The target is galactosylgalactosylxylosylprotein 3-beta-glucuronosyltransferase.

Target sequence: SLQMRTTHKVSVWPVGLVGGRRYERPLVENGKVVGWYTGWRADRPFAIDMAGFAVSLQVILSNPKAVFKRRGSQPGMQESDFLKQITTVEELEPKANNCTKVLVWHTRTEKVDLGNEPKYQLDTVKIEV

Starting minibinder sequence: QRLRRVKRVRFRLDGRGAEAFALIDGHRLTLLLVDGTLQIQSTRDLSDRVYMTFYVDPDRRLVIDVYFEEN

Modelled complex:
């Protein structure tokens, strides 16, 4: 909960068991999001899962036309299409120790898909799971 | 020929601290509103399954309508 108390606009953090990998995360340098560690379409404007961000009520109220759509968005673009209506990558607020600690993951009531996990470690930062 | 129907689930969340969930086609969707910050959690990735709208009602609660199709 401490990770959520200081969200001014939109906070982001790692998510486990998504994108065919053990985790996805924003890449953070000097306190700023500079890219995305993901096994799926890293070229998305916001390559992040819906469980990997939090939105302040103020931002929701300031953007009353923003919607999260399953129709009208290309597959896998729902988060990007939503977030671009309300923020920019430069305004994102990295949490969970500069996005190095996985605090959220999709629960495992179904088979885990790790088909995008590389044979060797591509991430150069030690991730606390 | 497939039959489709759209279901709507409505959440009304108090900004001081609220947690609500529903089963949407067998998958849990949880909404957390804590200290004016909304977070969404699910038992699987539901981003391709849902359409969500957001507004604040006269009682200052965040109202979220979640729509999805089921067979």
């Amino acid at each position: 909960s401490l990770q959520m108390r200081t969200t001014h606009k939109v906070s982001v953090w790692p998510v486990g068991l998504v994108g065919g990998r053990r985790y996805e995360r924003p890449l953070v340098e000097n306190g700023k999001v500079v890219g995305w560690y993901t096994g799926w379409r890293a070229d998305r404007p916001f390559a992040i899962d819906m469980a990997g961000f939090a939105v302040s009520l103020q931002v929701i109220l300031s953007n009353p036309k923003a919607v999260f759509k399953r129709r009208g968005s290309q597959p896998g673009m729902q988060e990007s299409d939503f977030l671009k209506q309300i923020t920019t990558v430069e305004e994102l607020e990295p949490k969970a120790n500069n996005c190095t600690k996985v605090l959220v993951w999709h629960t495992r009531t179904e088979k885990v898909d790790l088909g995008n996990e590389p044979k060797y470690q591509l991430d150069t930062v030690k991730i606390e799971v | 020929q497939r039959l489709r129907r759209v279901k709507r689930v409505r959440f009304r969340l108090d900004g001081r601290g609220a947690e609500a969930f529903a089963l949407i086609d067998g998958h849990r969707l949880t909404l957390l509103l804590v200290d004016g910050t909304l977070q969404i959690q699910s038992t699987r990735d539901l981003s391709d399954r849902v359409y969500m709208t957001f507004y604040v009602d006269p009682d200052r609660r965040l109202v979220i309508d979640v729509y999805f199709e089921e067979n």

All structures and effects on binding described here come from computation, not from experiment.

The first candidate makes the edit I40S in strand 4 of the binder, where the isoleucine rests against M50 in a target loop. The edit is predicted to destabilize the complex greatly, so the starting design remains the running best. The variant cannot be placed reliably on the target. Serine is small and polar, and it probably fails to supply the hydrophobic cover that a methionine favors.

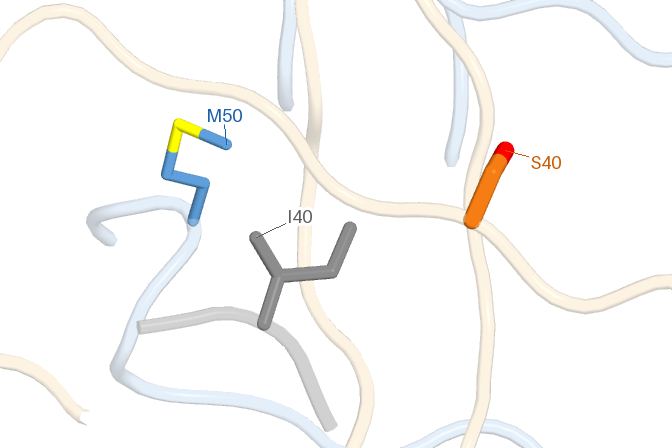
I40S laid onto the earlier design's pose beside target M50, with the old side chain gray, the new one orange and the target's residues blue. Here and below, any dashes link polar atoms that lie close in one sampled model; the text follows the consensus of the predictions, so the two can differ.

H27A shortens a strand 3 histidine that only grazes target E110. Predicted binding is essentially unchanged, and the edit is not kept. The alanine makes no lasting contact with the target, which suggests that the histidine contributes little at this edge of the interface.

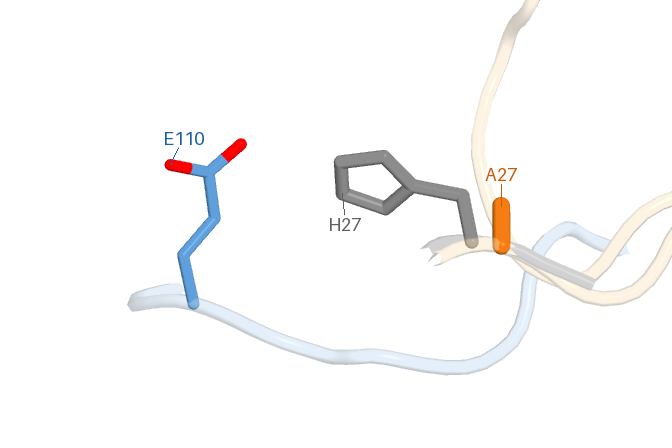
H27A near target E110.

R44K+M52L+V56A alters a binder loop and strand 5. Loop residue R44 lightly brushes target H106 and E110. In the strand, M52 lies against target F68 and shares a backbone hydrogen bond with it, while V56 meets target L61. The candidate comes out far behind in the prediction and is dropped. No dependable bound structure emerges. Lost hydrophobic contact at position 56 is one plausible cause, but the three edits cannot be separated.

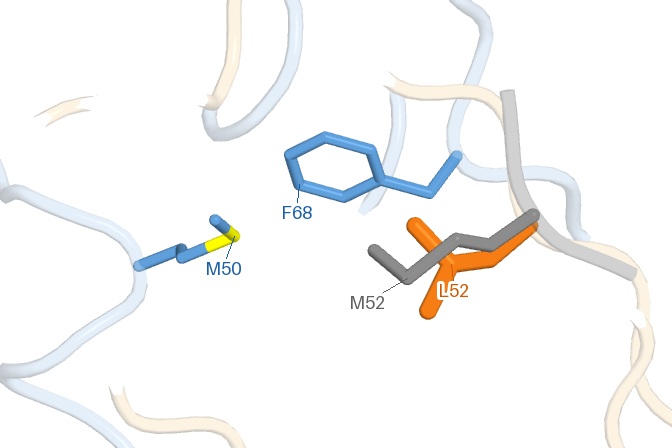
M52L with target M50 and F68.

In L46A+V50D, the loop leucine being replaced just reaches target M50, and the strand 5 valine sits against target F68 while its backbone bonds to that of target R70. The pair is predicted to bind more weakly and is not kept. Its position on the target is unresolved. A charged aspartate would be costly to bury beside a phenyl ring, though the shorter side chain at 46 may also matter.

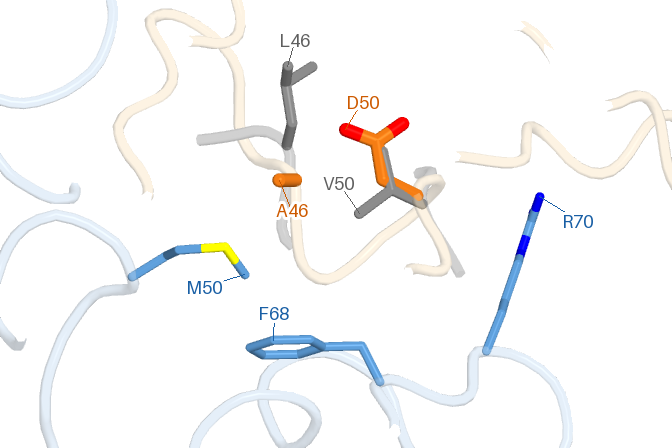
V50D and L46A with target M50, F68 and R70.

D45P+V56S replaces a loop aspartate lying near the like charges of target D49 and E79, along with the valine that meets target L61. This pair is predicted to bind much more weakly and is set aside. Its placement is uncertain. Removing an acid should ease repulsion, so suspicion falls on the polar serine facing a leucine, although neither edit is tested alone.

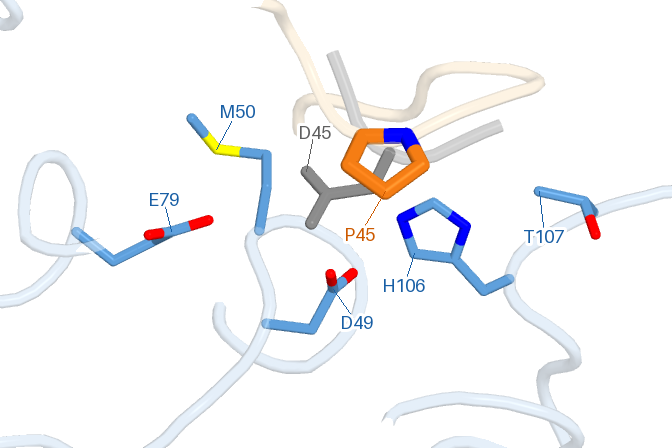
D45P with target D49, M50, E79, H106 and T107.

L38M+M52L+V56W again changes the residues facing target F68 and L61, and also the strand 4 leucine that touches target I60 and pairs with the backbone of target V55. A large destabilization is predicted, and the running best stands. The variant settles into no convincing binding mode. Tryptophan may be too bulky for the valine's place, and the other two edits could disturb the fit despite remaining hydrophobic.

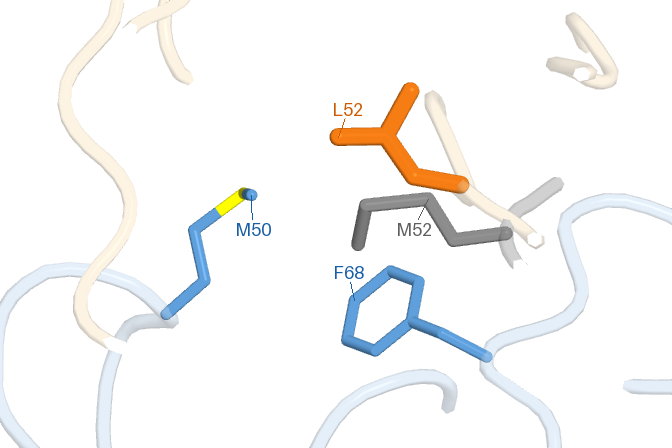
M52L laid onto the earlier design's pose, with target M50 and F68.

The next candidate is R49E+L62H. Loop residue R49 skims target R70, and L62 in strand 6 lies against target L57 and I60. The prediction puts this candidate far behind, and it is discarded. There is no reliable structure to inspect, but a polar histidine seems a poor partner for two aliphatic residues on a target helix. The share due to the charge reversal is unknown.

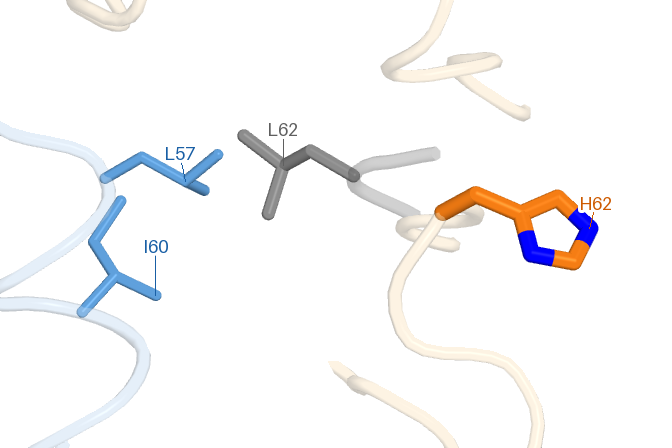
L62H laid onto the earlier design's pose, with target L57 and I60.

D48A+F54T+V56F replaces a loop aspartate hydrogen-bonded to target Q78, a strand 5 phenylalanine resting on target I60 and F82, and the valine beside target L61. The candidate is predicted to bind far more weakly and is dropped. Its contacts cannot be assigned with confidence. Threonine probably leaves a gap where the ring was, and a new ring two positions along apparently does not compensate.

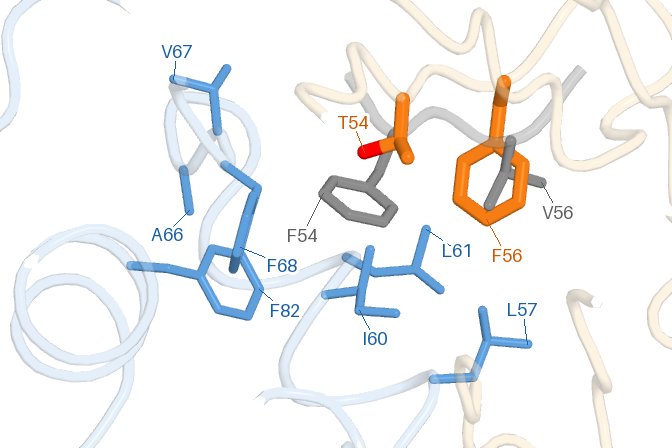
F54T and V56F laid onto the earlier design's pose, with target residues including I60, L61 and F82.

L29K+R49K changes two residues in only faint contact with the target: L29 in strand 3, near target M50, and R49, near target R70. These edits are predicted to destabilize the complex strongly, and neither is kept. The bound arrangement is uncertain. Since R49K preserves the charge, the likelier cause is the lysine at 29, which would bring a charge close to the hydrophobic contact between binder I40 and target M50.

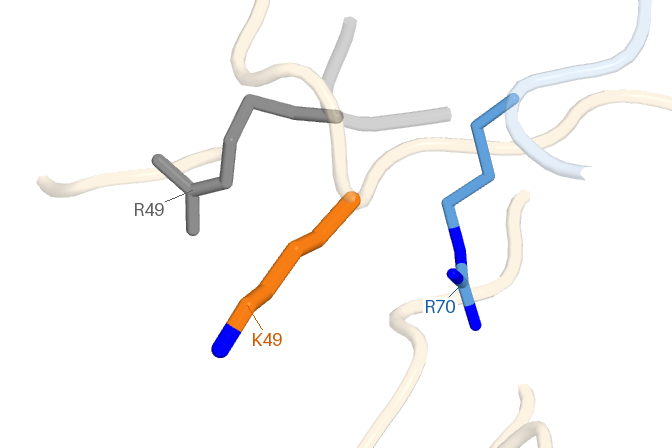
R49K laid onto the earlier design's pose, with target R70.

L38P+R44H+V50M alters the leucine that contacts target V55 and I60, the arginine near target H106 and E110, and the valine that contacts target F68 and R70. It comes out far behind in the prediction and is set aside. No trustworthy placement is found. Proline lacks an amide hydrogen and fits poorly in a strand, so it may break the pairing with target V55, although the other edits could contribute.

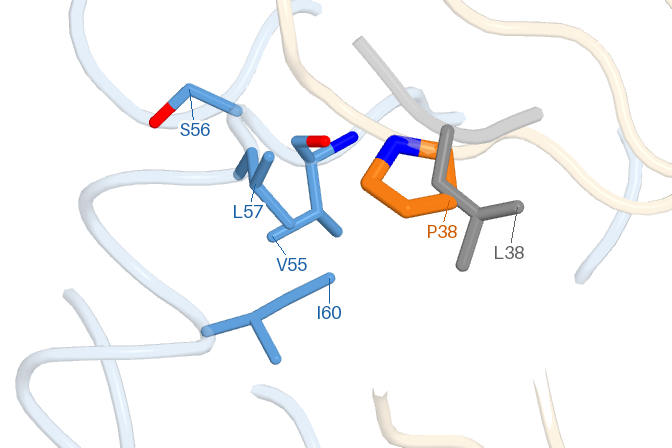
L38P laid onto the earlier design's pose, with target V55, S56, L57 and I60.

D45A+L46M edits neighboring loop residues, the aspartate near target D49 and E79 and the leucine at the fringe of target M50. Weaker binding is predicted, so the starting design stays. A45 makes only glancing contact with target D49 and H106, and M46 finds no stable partner. Binder D48 loses its hydrogen bond to target Q78, and binder V50 and Y51 lose their packing against target F68 and V67, respectively. These losses may outweigh any relief from charge repulsion.

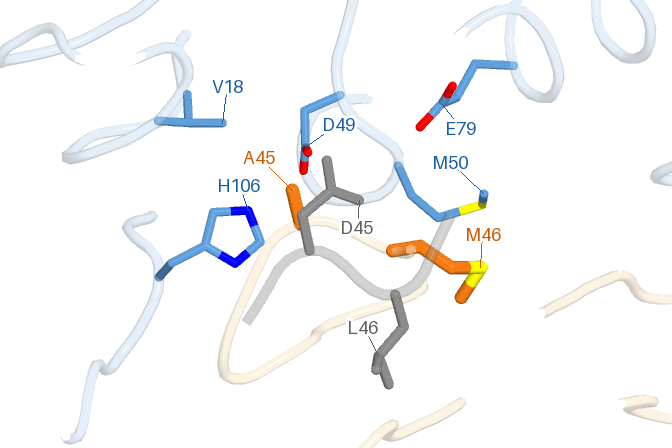
D45A and L46M with target D49, M50, E79 and H106.

Both edits of Q39I+S42I fall in strand 4, where the glutamine lies against target W13 and the serine makes a backbone hydrogen bond to target H106. The candidate falls behind in the prediction and is not kept. With its placement in doubt, contacts offer no explanation. Two beta-branched, nonpolar side chains may simply fit less well than the polar ones they replace.

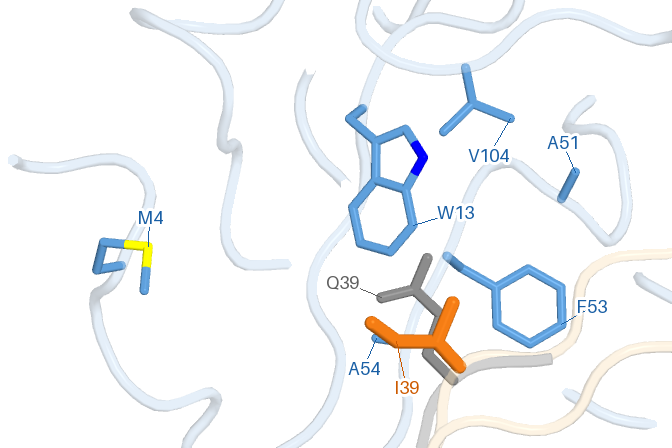
Q39I with target residues including W13, F53 and A54.

Q39W changes only the glutamine beside target W13. The variant is predicted to bind more weakly, and the running best is unchanged. It has no well-defined bound structure. An aromatic neighbor does not guarantee favorable stacking, and a large, rigid ring may be harder to accommodate here than a slender, flexible chain.

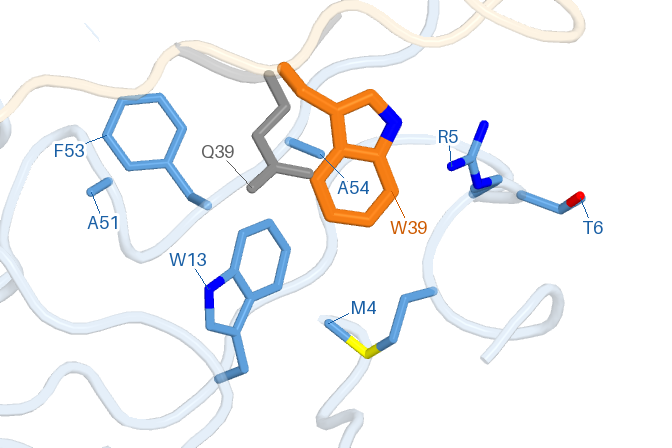
Q39W with target residues including R5, W13 and A54.

Q39R+Y51E replaces the same glutamine together with a strand 5 tyrosine that rests on target V67 and K69. The pair is predicted to stabilize the complex and becomes the running best. R39 keeps the contact with target W13 and adds target A54, while E51 retains both of the tyrosine's partners, though binder D48 loses its bond to target Q78. Arginine's flexible chain may fit where isoleucine and tryptophan do not, and glutamate should complement the basic target loop of K69, R70 and R71. Either edit, or both, could account for the gain.

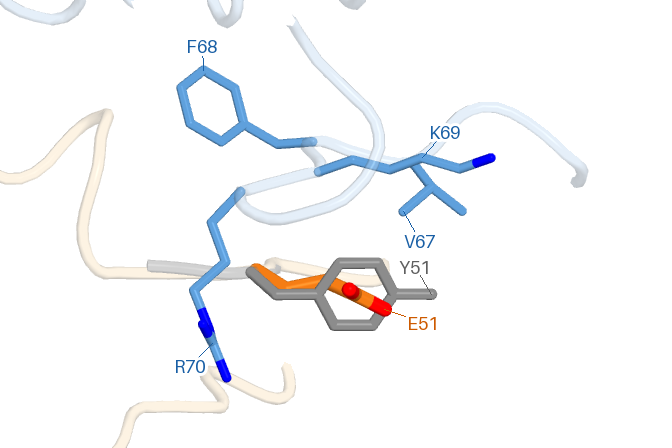
Y51E with target V67, F68, K69 and R70.

E69L replaces a strand 6 glutamate that now lies against target R70 and forms salt bridges with target R70 and R71. This candidate is predicted to bind more tightly, and the edit is carried forward. The leucine packs against both arginines. Elsewhere, binder L13 contacts target L57 as binder L62 lets go of it, binder T43 pairs with the backbone of target T107, and binder E51 bonds to the backbone of target R71. Exposed salt bridges often contribute little because water competes for the charges, so covering the arginines' nonpolar stems may be worth more. The added hydrogen bonds may help as well.

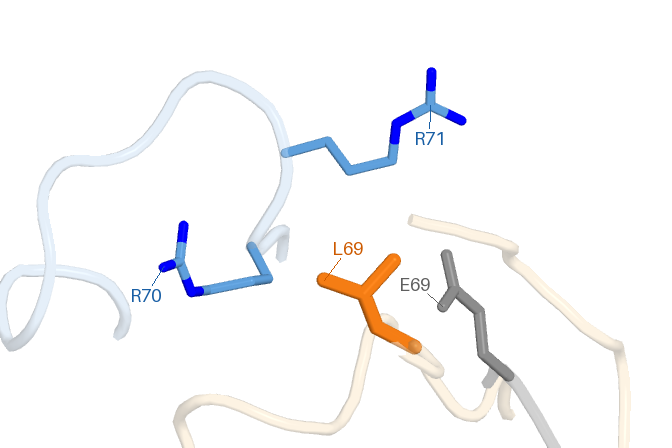
E69L with target R70 and R71.

D45S+M52L changes the aspartate near target D49 and E79 and the methionine on target F68. The candidate draws about level with the running best in the prediction and is not adopted. S45 hydrogen-bonds to target D49 and makes a backbone bond to target H106, L52 preserves both interactions with target F68, and binder L69 loses target R71. New hydrogen bonds thus need not bring a net gain. Leucine appears tolerable at 52, which points to the accompanying edits in the earlier candidates containing M52L.

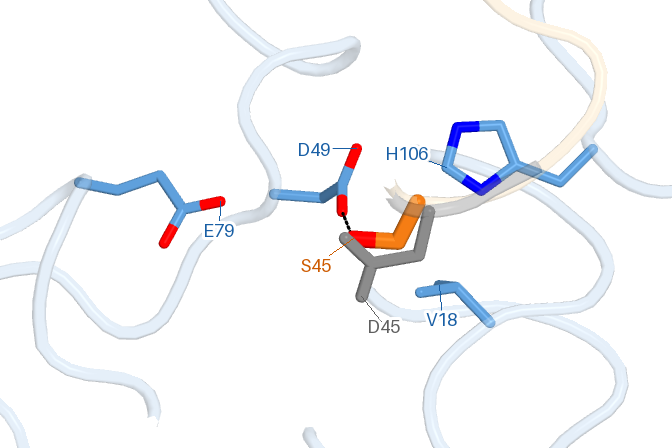
D45S with target V18, D49, E79 and H106.

Next comes R44K+L69T. In the running best, R44 has a salt bridge with target E110 and a backbone hydrogen bond to target H106, and L69 covers target R70 and R71. Much weaker binding is predicted, and both edits are dropped. K44 keeps only the salt bridge, and T69 scarcely reaches target R70. Binder L13 and T43 lose their contacts with target L57 and T107, and binder E51 loses a bond to the backbone of target R70, although binder V50 and L62 regain earlier contacts. Threonine is probably too short and polar to stand in for leucine, and the lysine may also loosen its loop.

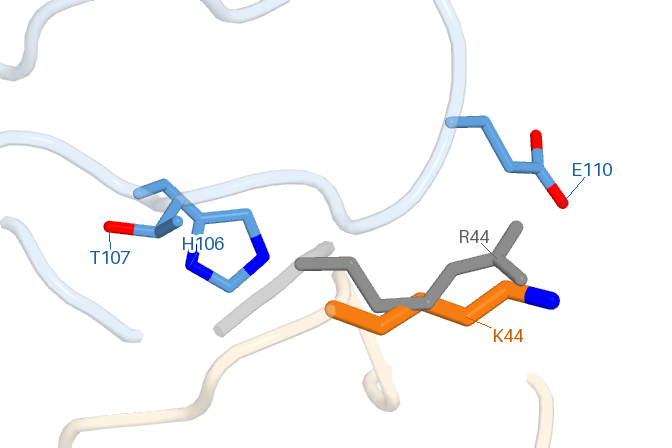
R44K with target H106, T107 and E110.

L32I+D45P+F68E replaces the aspartate near target D49 and E79, plus binder L32 in strand 3 and binder F68 in strand 6, neither of which touches the target consistently. The candidate comes out ahead in the prediction and becomes the running best. P45 rests against target H106, while I32 and E68 still have no regular partners. Binder E51 shifts its packing from target R70 to V67, and binder L69 loses target R71. Proline plausibly helps by stiffening the loop and adding contact, since the alanine and serine candidates also remove the charge without a gain. Indirect effects of the other two edits cannot be excluded.

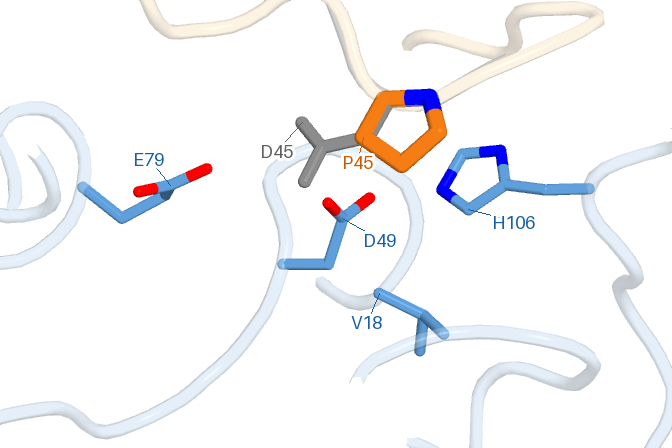
D45P with target V18, D49, E79 and H106.

P45S+V50Q exchanges the proline on target H106 and the valine on target F68. The edits are predicted to destabilize the complex greatly and are not kept. S45 hydrogen-bonds to target D49 and E79, but Q50 only brushes target F68, K69 and R70. Binder L46 gains contact with target M50 and F68, while binder S47 loses target F68 and E79 and binder L3 loses target R71. Serine at 45 appears in an earlier neutral candidate, so the polar glutamine is the stronger suspect, though losing the proline may add to the cost.

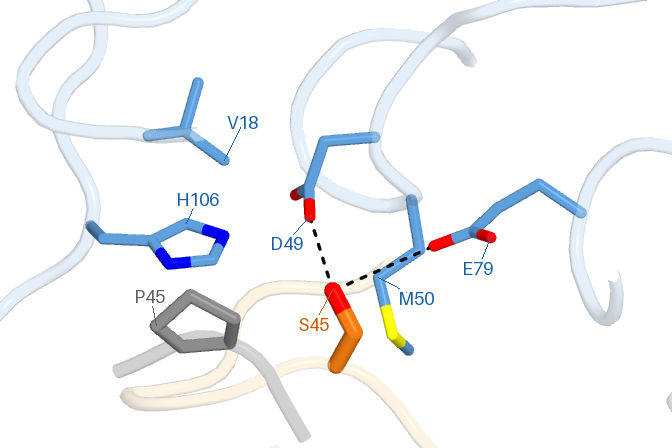
P45S with target D49, M50, E79 and H106.

The best design overall carries L32I+Q39R+D45P+Y51E+F68E+E69L. It is predicted to bind far more tightly than the start, and its interface is modelled with confidence.

Final sequence: QRLRRVKRVRFRLDGRGAEAFALIDGHRLTLILVDGTLRIQSTRPLSDRVEMTFYVDPDRRLVIDVYELEN

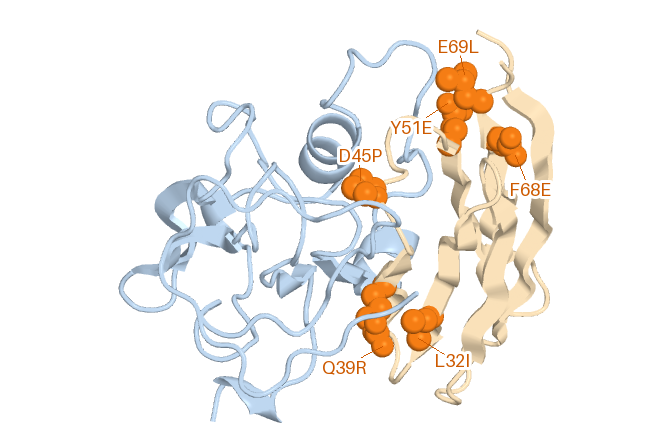
The final complex, with the target pale blue, the binder pale orange and the side chains that differ from the start as orange spheres.

The predictions favor a binder whose strands 4 and 5 form backbone hydrogen bonds with target V55 and F68, surrounded by hydrophobic side chains of suitable size. Binder I40 and L29 cover target M50, binder V50 and M52 cover target F68, and binder L38, F54, V56 and L62 meet the helical patch of target L57, I60, L61 and F82. Of these, only I40 is tested alone, and leucine seems acceptable at 52. Around this core, the predictions favor leucine at 69 against target R70 and, on the evidence of combined edits, a flexible arginine at 39 beside target W13, glutamate at 51 by the basic loop, and proline at 45 against target H106. They disfavor candidates that put polar or charged residues in the hydrophobic core, proline at 38, tryptophan at 39, or a markedly smaller or larger side chain at 56.